The target is a uracil-DNA glycosylase-like domain-containing protein from Pseudomonadota.

Target sequence: MMKDLNLSNSLFKGYNDKHGLMICGYEWGWSKADEAAYVAGEYKLPENKIDHTFANKSLYFGEQAKKWRYDNTIKNWFEMWGHPLDENGLGGAFEKSLVQTNWAATQGNTIDNPDKFTQPEHIDNFLYHIEKLRPKVILFMGSRLADFLNNQNVLPRFEQLVGKQTKPLETVQKEFDGTRFNVKFQSFEDCEVVCFPHPSASRGLSYDYIALFAPEMNRILSDFKTTRGFK

Starting nanobody (VHH), numbered sequentially along the chain: QVQLVESGGGLVQAGGSLRLSCAASGFTISGANAWWYRQAPGKEREWVAAIYGDGGYTWYADSVKGRFTISRDNAKNTVYLQMNSLKPEDTAVYYCNVGVYVDDEREEQYWGQGTQVTVSA

This is the structural model for those sequences.
Amino acid sequence: MMKDLNLSNSLFKGYNDKHGLMICGYEWGWSKADEAAYVAGEYKLPENKIDHTFANKSLYFGEQAKKWRYDNTIKNWFEMWGHPLDENGLGGAFEKSLVQTNWAATQGNTIDNPDKFTQPEHIDNFLYHIEKLRPKVILFMGSRLADFLNNQNVLPRFEQLVGKQTKPLETVQKEFDGTRFNVKFQSFEDCEVVCFPHPSASRGLSYDYIALFAPEMNRILSDFKTTRGFK
Amino acid sequence: QVQLVESGGGLVQAGGSLRLSCAASGFTISGANAWWYRQAPGKEREWVAAIYGDGGYTWYADSVKGRFTISRDNAKNTVYLQMNSLKPEDTAVYYCNVGVYVDDEREEQYWGQGTQVTVSA
Repeated sequence: MMKDLNLSNSLFKGYNDKHGLMICGYEWGWSKADEAAYVAGEYKLPENKIDHTFANKSLYFGEQAKKWRYDNTIKNWFEMWGHPLDENGLGGAFEKSLVQTNWAATQGNTIDNPDKFTQPEHIDNFLYHIEKLRPKVILFMGSRLADFLNNQNVLPRFEQLVGKQTKPLETVQKEFDGTRFNVKFQSFEDCEVVCFPHPSASRGLSYDYIALFAPEMNRILSDFKTTRGFK
Repeated sequence: QVQLVESGGGLVQAGGSLRLSCAASGFTISGANAWWYRQAPGKEREWVAAIYGDGGYTWYADSVKGRFTISRDNAKNTVYLQMNSLKPEDTAVYYCNVGVYVDDEREEQYWGQGTQVTVSA
């Protein structure tokens, strides 16, 4: 029986259905504005799904989606890295190349049992999405996700899908007067991986700190656009 | 005082063995991930081995696989690197790195000062 893909935005043939840029968090959350009202049933969604991008979820979810802090934080990061996401309509090729999912298909709002995410069902969910979508870039939105990727029950299977490591996991912490966090980098033959602290659950994380990584992220995003033939 | 201290380096003939230790003080390594890196003169630092959590999941660079073994002893708050069948190309300063989560998303990274390993032909 075929598993369904658990995605937060539409698939666009030739853009994100293969070789896109994947945004991947832990799981769906209750405490995040992005989903609290939706899960509570406060909105009536159209019977048929309307095509929408990560950058403009309001096309399907309505005006409340414009207030989702997780999404807005990530959009601000893209702007600070020099790759702003067009929020008008479906945008262009770059916006259509993004696909959002989570490691697990479950719901939760804290990471109070990190061993949960290395259970077989969650590993299988993540790797199923990698198998089907074959992303060229993965942006993890949660510091522990790179650790889960490098678990011995995950990494060999991930390498079967995207090729062998060409650069192993590297943890980077930059000089900063405020609270510092790790940003982690890892390269595979067919995929670049970057792991950020969670955009809305990382206490003390500032835009000024994330902006320090603009050189690295500009290189990665520019290479992605070149590889995909985008402007 | 929070620190990691590597020890056990030295001069050894090719084919020989060394055991490196990485002792933590001021924090516990229980539950933490740990890594060994090495850096030869004029070269970039390279990853050697990793041990993830208390479950003892280990992973190795291709160049050392089958010859090196990373391990931990949480009671002694120490990470080890057993290096067998040493080759001259293993000559480097070896560094221990431990990451400890201090909350859900913030991980403190600790590094040792390094210990020299020199393998003579």

All structures and outcomes are computed predictions, with nothing measured in the laboratory.

## Candidate 1

The CDR2 mutation p.Tyr52Glu sharply lowers predicted affinity. Binder Tyr52 rests against target Asn150, whereas the glutamate variant cannot be placed reliably on the target. Losing the ring and adding negative charge near target Asp147 may both contribute. The starting design is retained.

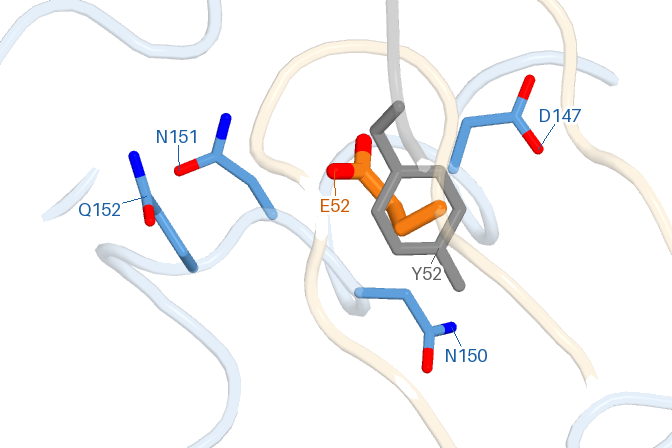
Close-up of p.Tyr52Glu, with the old side chain in gray, the new one in orange, and target Asp147, Asn150, Asn151 and Gln152 in blue. Only one of the repeated predictions is pictured each time, with dashes for its possible hydrogen bonds; the text follows the consensus of the predictions, so the two can differ.

## Candidate 2

Introduced together, p.Trp59Leu in CDR2 and p.Asp104Ser in CDR3 produce a gain in predicted binding. Leucine keeps the tryptophan's contact with target Leu155 but gives up target Gln165. Serine preserves the backbone hydrogen bond to target Arg144, while binder Glu107 loses a hydrogen bond to target Asn182. These contacts do not explain the gain, and neither mutation can be credited alone. Both are carried forward.

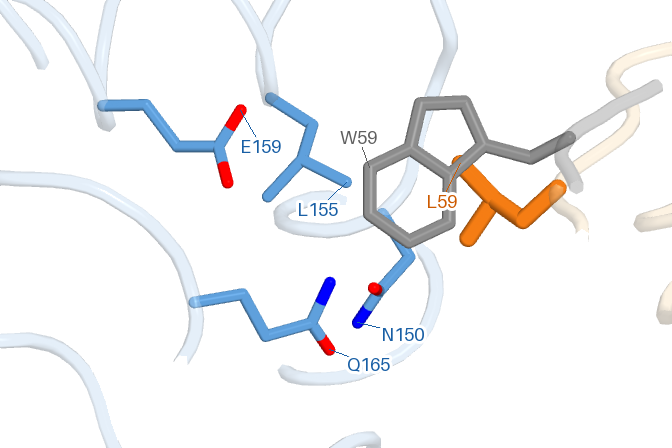
The p.Trp59Leu site with target Asn150, Leu155, Glu159 and Gln165.

## Candidate 3

With p.Arg106Glu in CDR3, modelled binding is comparable to that of the best design so far. Arginine lies against target Thr179 and Phe181, and glutamate against target Arg180 and Phe181. Binder Val102, Glu107 and Glu108 also pick up contacts with Arg180, and Glu107 no longer sits near the like-charged target Asp147. The rearrangement brings no net benefit, so Arg106 stays.

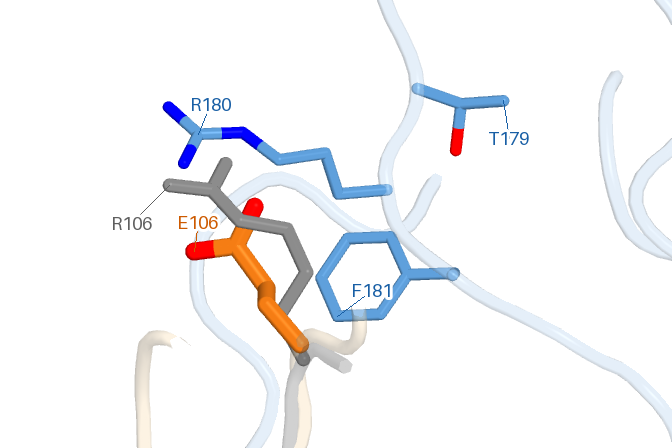
The p.Arg106Glu site with target Thr179, Arg180 and Phe181.

## Candidate 4

At the same position, p.Arg106Asp greatly reduces predicted affinity. Aspartate still meets target Phe181 but loses Thr179 without gaining Arg180. Since glutamate is tolerated, negative charge alone is an unlikely cause, and the shorter side chain may lack the reach this target loop requires. The mutation is dropped.

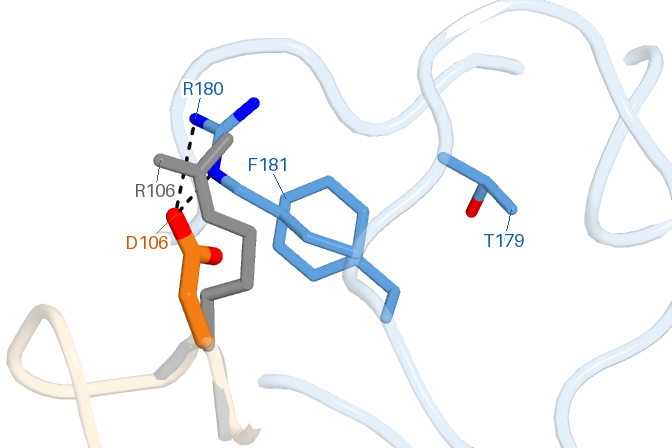
The p.Arg106Asp site with target Thr179, Arg180 and Phe181.

## Candidate 5

Introduced into CDR2 of the best design so far, p.Tyr57Gly improves computed binding. Tyrosine leans on target Asn151 and Gln152, whereas glycine only grazes Gln152. However, binder Gly56 gains a backbone-to-backbone hydrogen bond with Gln152, and binder Tyr52 now contacts target Asp147. A small, flexible residue plausibly lets the main chain settle closer to the target. Gly57 is carried forward.

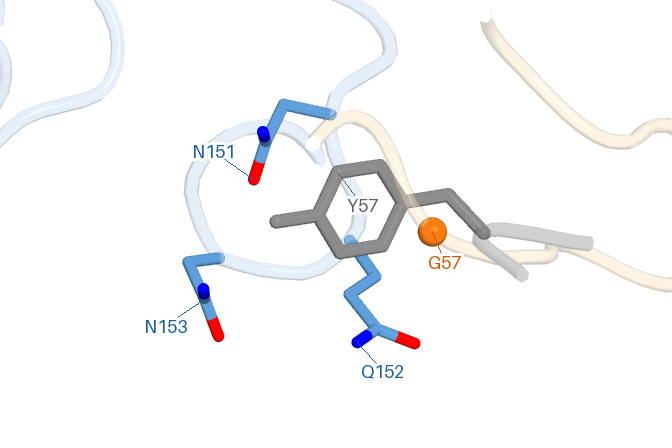
The p.Tyr57Gly site with target Asn151, Gln152 and Asn153.

## Candidate 6

The binder with p.Tyr52Arg is predicted to be weaker than the best design so far. Tyrosine contacts target Asp147 and Asn150. Arginine touches Asp147 and hydrogen-bonds to its backbone, but leaves Asn150. A flexible, positive chain seems a poor substitute for the ring, even beside an acidic residue. Tyr52 stays.

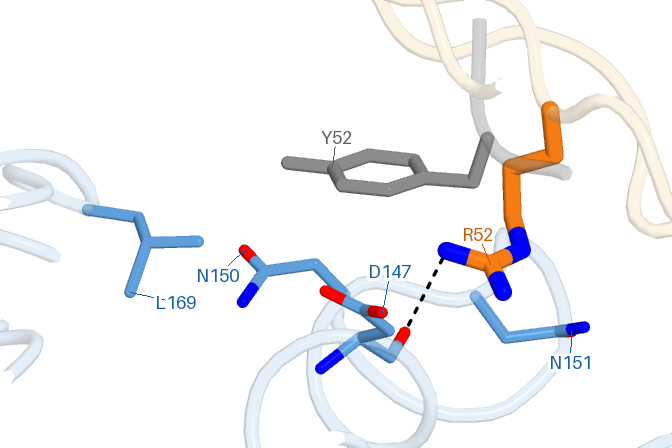
The p.Tyr52Arg site with target Asp147, Asn150, Asn151 and Leu169.

## Candidate 7

Together, p.Tyr52Phe in CDR2 and p.Tyr101Phe in CDR3 lower predicted affinity by a wide margin. Each removes a hydroxyl. Binder Phe52 keeps target Asn150 but loses Asp147. Binder Phe101 sits against target Ser143 and Arg144, but cannot make the tyrosine's hydrogen bonds to the Ser143 backbone, Asp147 and Lys184. Loss of this polar network is a plausible cause, although the mutations are not separated here. Neither is kept.

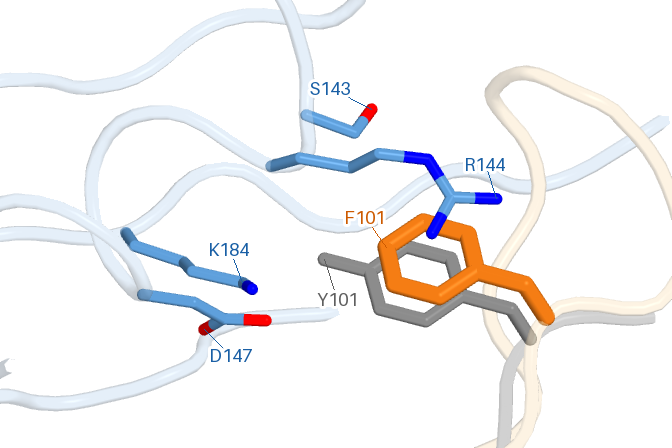
The p.Tyr101Phe site with target Ser143, Arg144, Asp147 and Lys184.

## Candidate 8

Introduced into CDR2, p.Tyr52Asn and p.Gly56Leu produce a loss in modelled binding. Asparagine gives up the ring's contacts with target Asp147 and Asn150 and merely brushes Asn151. The backbone of binder Leu56 still hydrogen-bonds to target Gln152, but the pairing between main chains is gone. Either change could be responsible, and both are discarded.

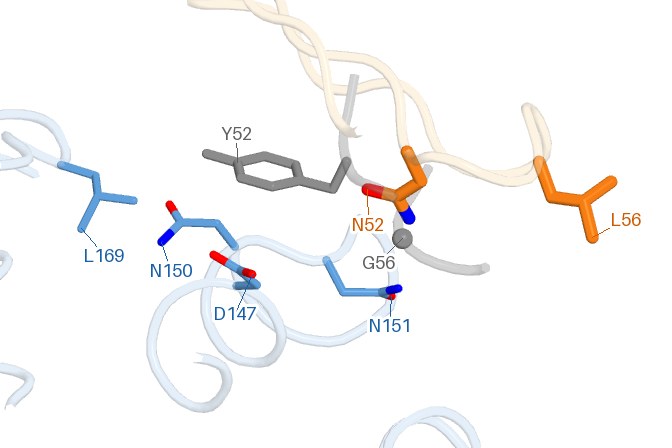
Close-up of p.Tyr52Asn and p.Gly56Leu with target Asp147, Asn150, Asn151 and Leu169.

## Candidate 9

The binder with p.Glu108Ser in CDR3 is expected to bind about as well as the best design so far. Glutamate has no consistent partner, whereas serine hydrogen-bonds to target Arg180. Binder Arg106 also meets Arg180, and binder Asp54 gains contact with target Pro114 and a salt bridge to target Arg144. It is unclear why these additions bring no advantage. Glu108 stays.

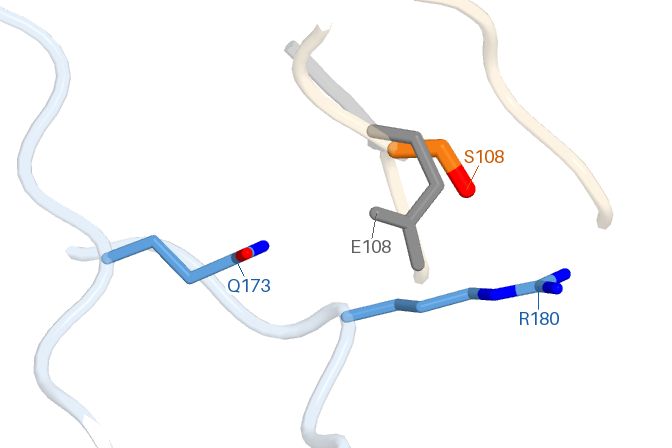
The p.Glu108Ser site with target Gln173 and Arg180.

## Candidate 10

The CDR2 mutation p.Leu59Gln raises predicted affinity. Leucine touches target Asn150, Gln152 and Leu155. Glutamine keeps Leu155 and hydrogen-bonds to Asn150, although the Gln152 contact disappears, as does that between binder Tyr52 and target Asp147. Glutamine probably suits this mixed surface because its methylene groups can rest against leucine while its amide pairs with asparagine. Gln59 is carried forward.

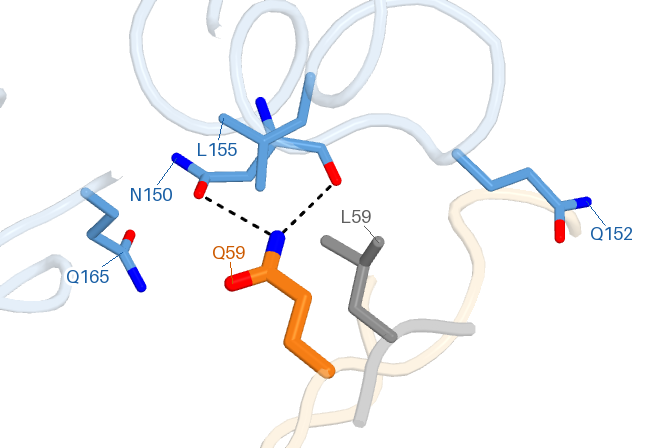
The p.Leu59Gln site with target Asn150, Gln152, Leu155 and Gln165.

## Candidate 11

Introduced into CDR3, p.Tyr101Gly and p.Glu105Lys produce a large loss in predicted binding. Beforehand, binder Tyr101 holds its polar network, and binder Glu105 hydrogen-bonds to target Tyr26, Ser143 and the His198 backbone. Afterwards, no dependable bound arrangement emerges. Glycine removes a side chain, and lysine puts a positive donor in place of a negative acceptor, but their separate effects cannot be read from this pair. Neither is kept.

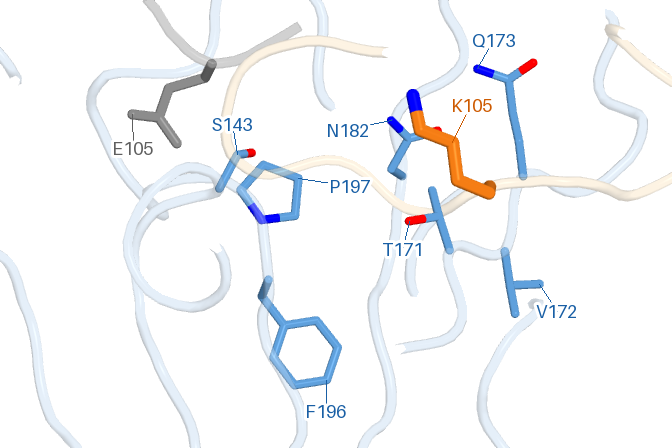
The p.Glu105Lys site, with the variant laid onto the earlier design's pose, beside target residues including Ser143, Asn182, Phe196 and Pro197.

## Candidate 12

The binder with p.Tyr101Gly alone is predicted to be far weaker than the best design so far. Its placement is again uncertain, so removing this tyrosine suffices for a large loss, leaving the cost of Lys105 unknown. The ring against target Arg144 and the hydroxyl's bonds to target Ser143, Asp147 and Lys184 appear to anchor CDR3. Tyr101 stays.

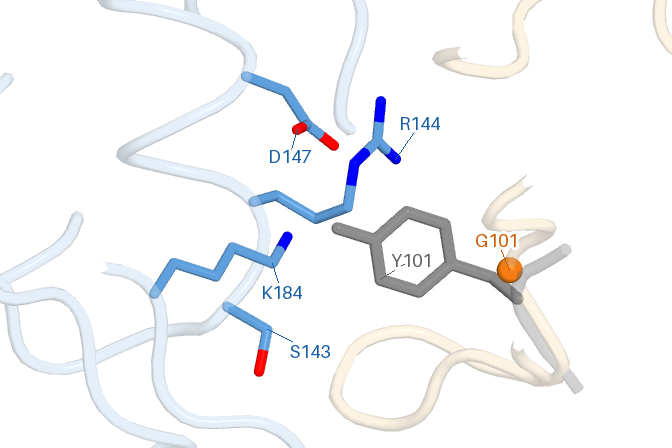
The p.Tyr101Gly site with target Ser143, Arg144, Asp147 and Lys184.

## Candidate 13

The CDR3 mutation p.Asp103Glu lowers computed affinity. The aspartate's backbone hydrogen-bonds to target Arg144, whereas glutamate makes only marginal contact there, and binder Arg106 loses target Thr179. Because the charge is unchanged, the extra methylene may disturb the loop's shape. Asp103 stays.

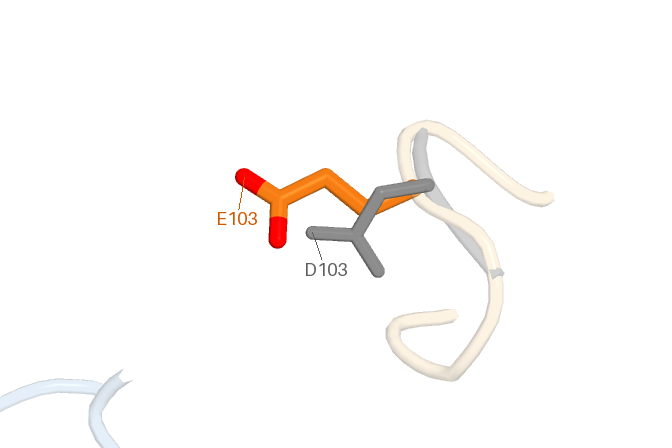
The p.Asp103Glu site, with no target residue near enough to be drawn.

## Candidate 14

Introduced into CDR3 of the best design so far, p.Ser104Trp weakens predicted binding. Tryptophan keeps the backbone bond to target Arg144, hydrogen-bonds to target Tyr26 and spreads over target Ile111, Asn113, Pro114 and Phe117. Meanwhile, binder Asp103 loses its bond to Arg144, and binder Arg106 and Gln109 lose target Thr179 and Thr171, respectively. The bulky ring seems to gain its contacts by displacing other parts of the loop. Ser104 stays.

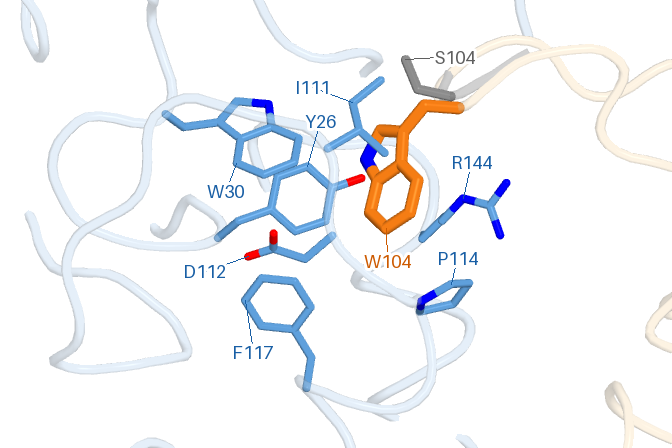
The p.Ser104Trp site with target residues including Tyr26, Ile111, Pro114, Phe117 and Arg144.

## Final design and target preferences

Candidate 10 is the best overall. It carries p.Tyr57Gly, p.Trp59Gln and p.Asp104Ser, and is predicted to bind far better than the starting design.

Final sequence: QVQLVESGGGLVQAGGSLRLSCAASGFTISGANAWWYRQAPGKEREWVAAIYGDGGGTQYADSVKGRFTISRDNAKNTVYLQMNSLKPEDTAVYYCNVGVYVDSEREEQYWGQGTQVTVSA

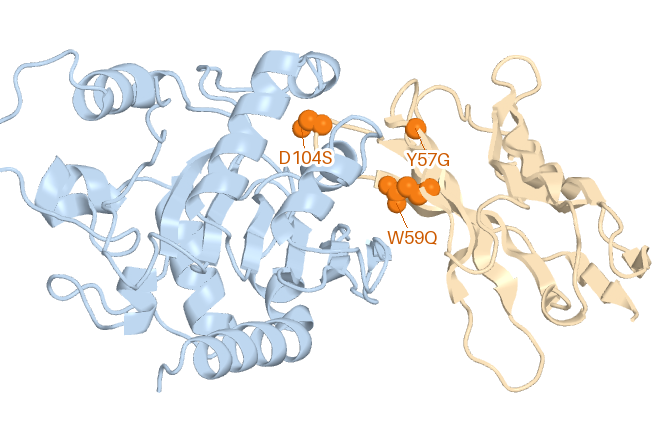
The final complex, with the target in pale blue, the binder in pale orange and side chains that differ from the start as orange spheres.

In the binder's CDR3, the predictions favor tyrosine at 101, offering both a ring and a hydroxyl to target Ser143, Arg144, Asp147 and Lys184. Binder Glu105 bonds to target Tyr26, Ser143 and His198, and binder Glu107 forms a salt bridge with Lys184, although neither is tested alone. Compact Asp103 and Ser104 present their backbones to Arg144, while position 106 accepts a long side chain of either charge beside target Phe181.

In CDR2, they favor tyrosine at 52 against target Asn150, glycines at 56 and 57 for a close approach to target Gln152, and glutamine at 59 spanning target Asn150 and Leu155.

They disfavor removing the Tyr101 side chain, stripping the hydroxyls from Tyr52 and Tyr101 together, placing charge at 52, shortening 106 to aspartate, and enlarging 103 or 104. Added contacts do not by themselves improve predicted binding, particularly when existing ones are lost in exchange.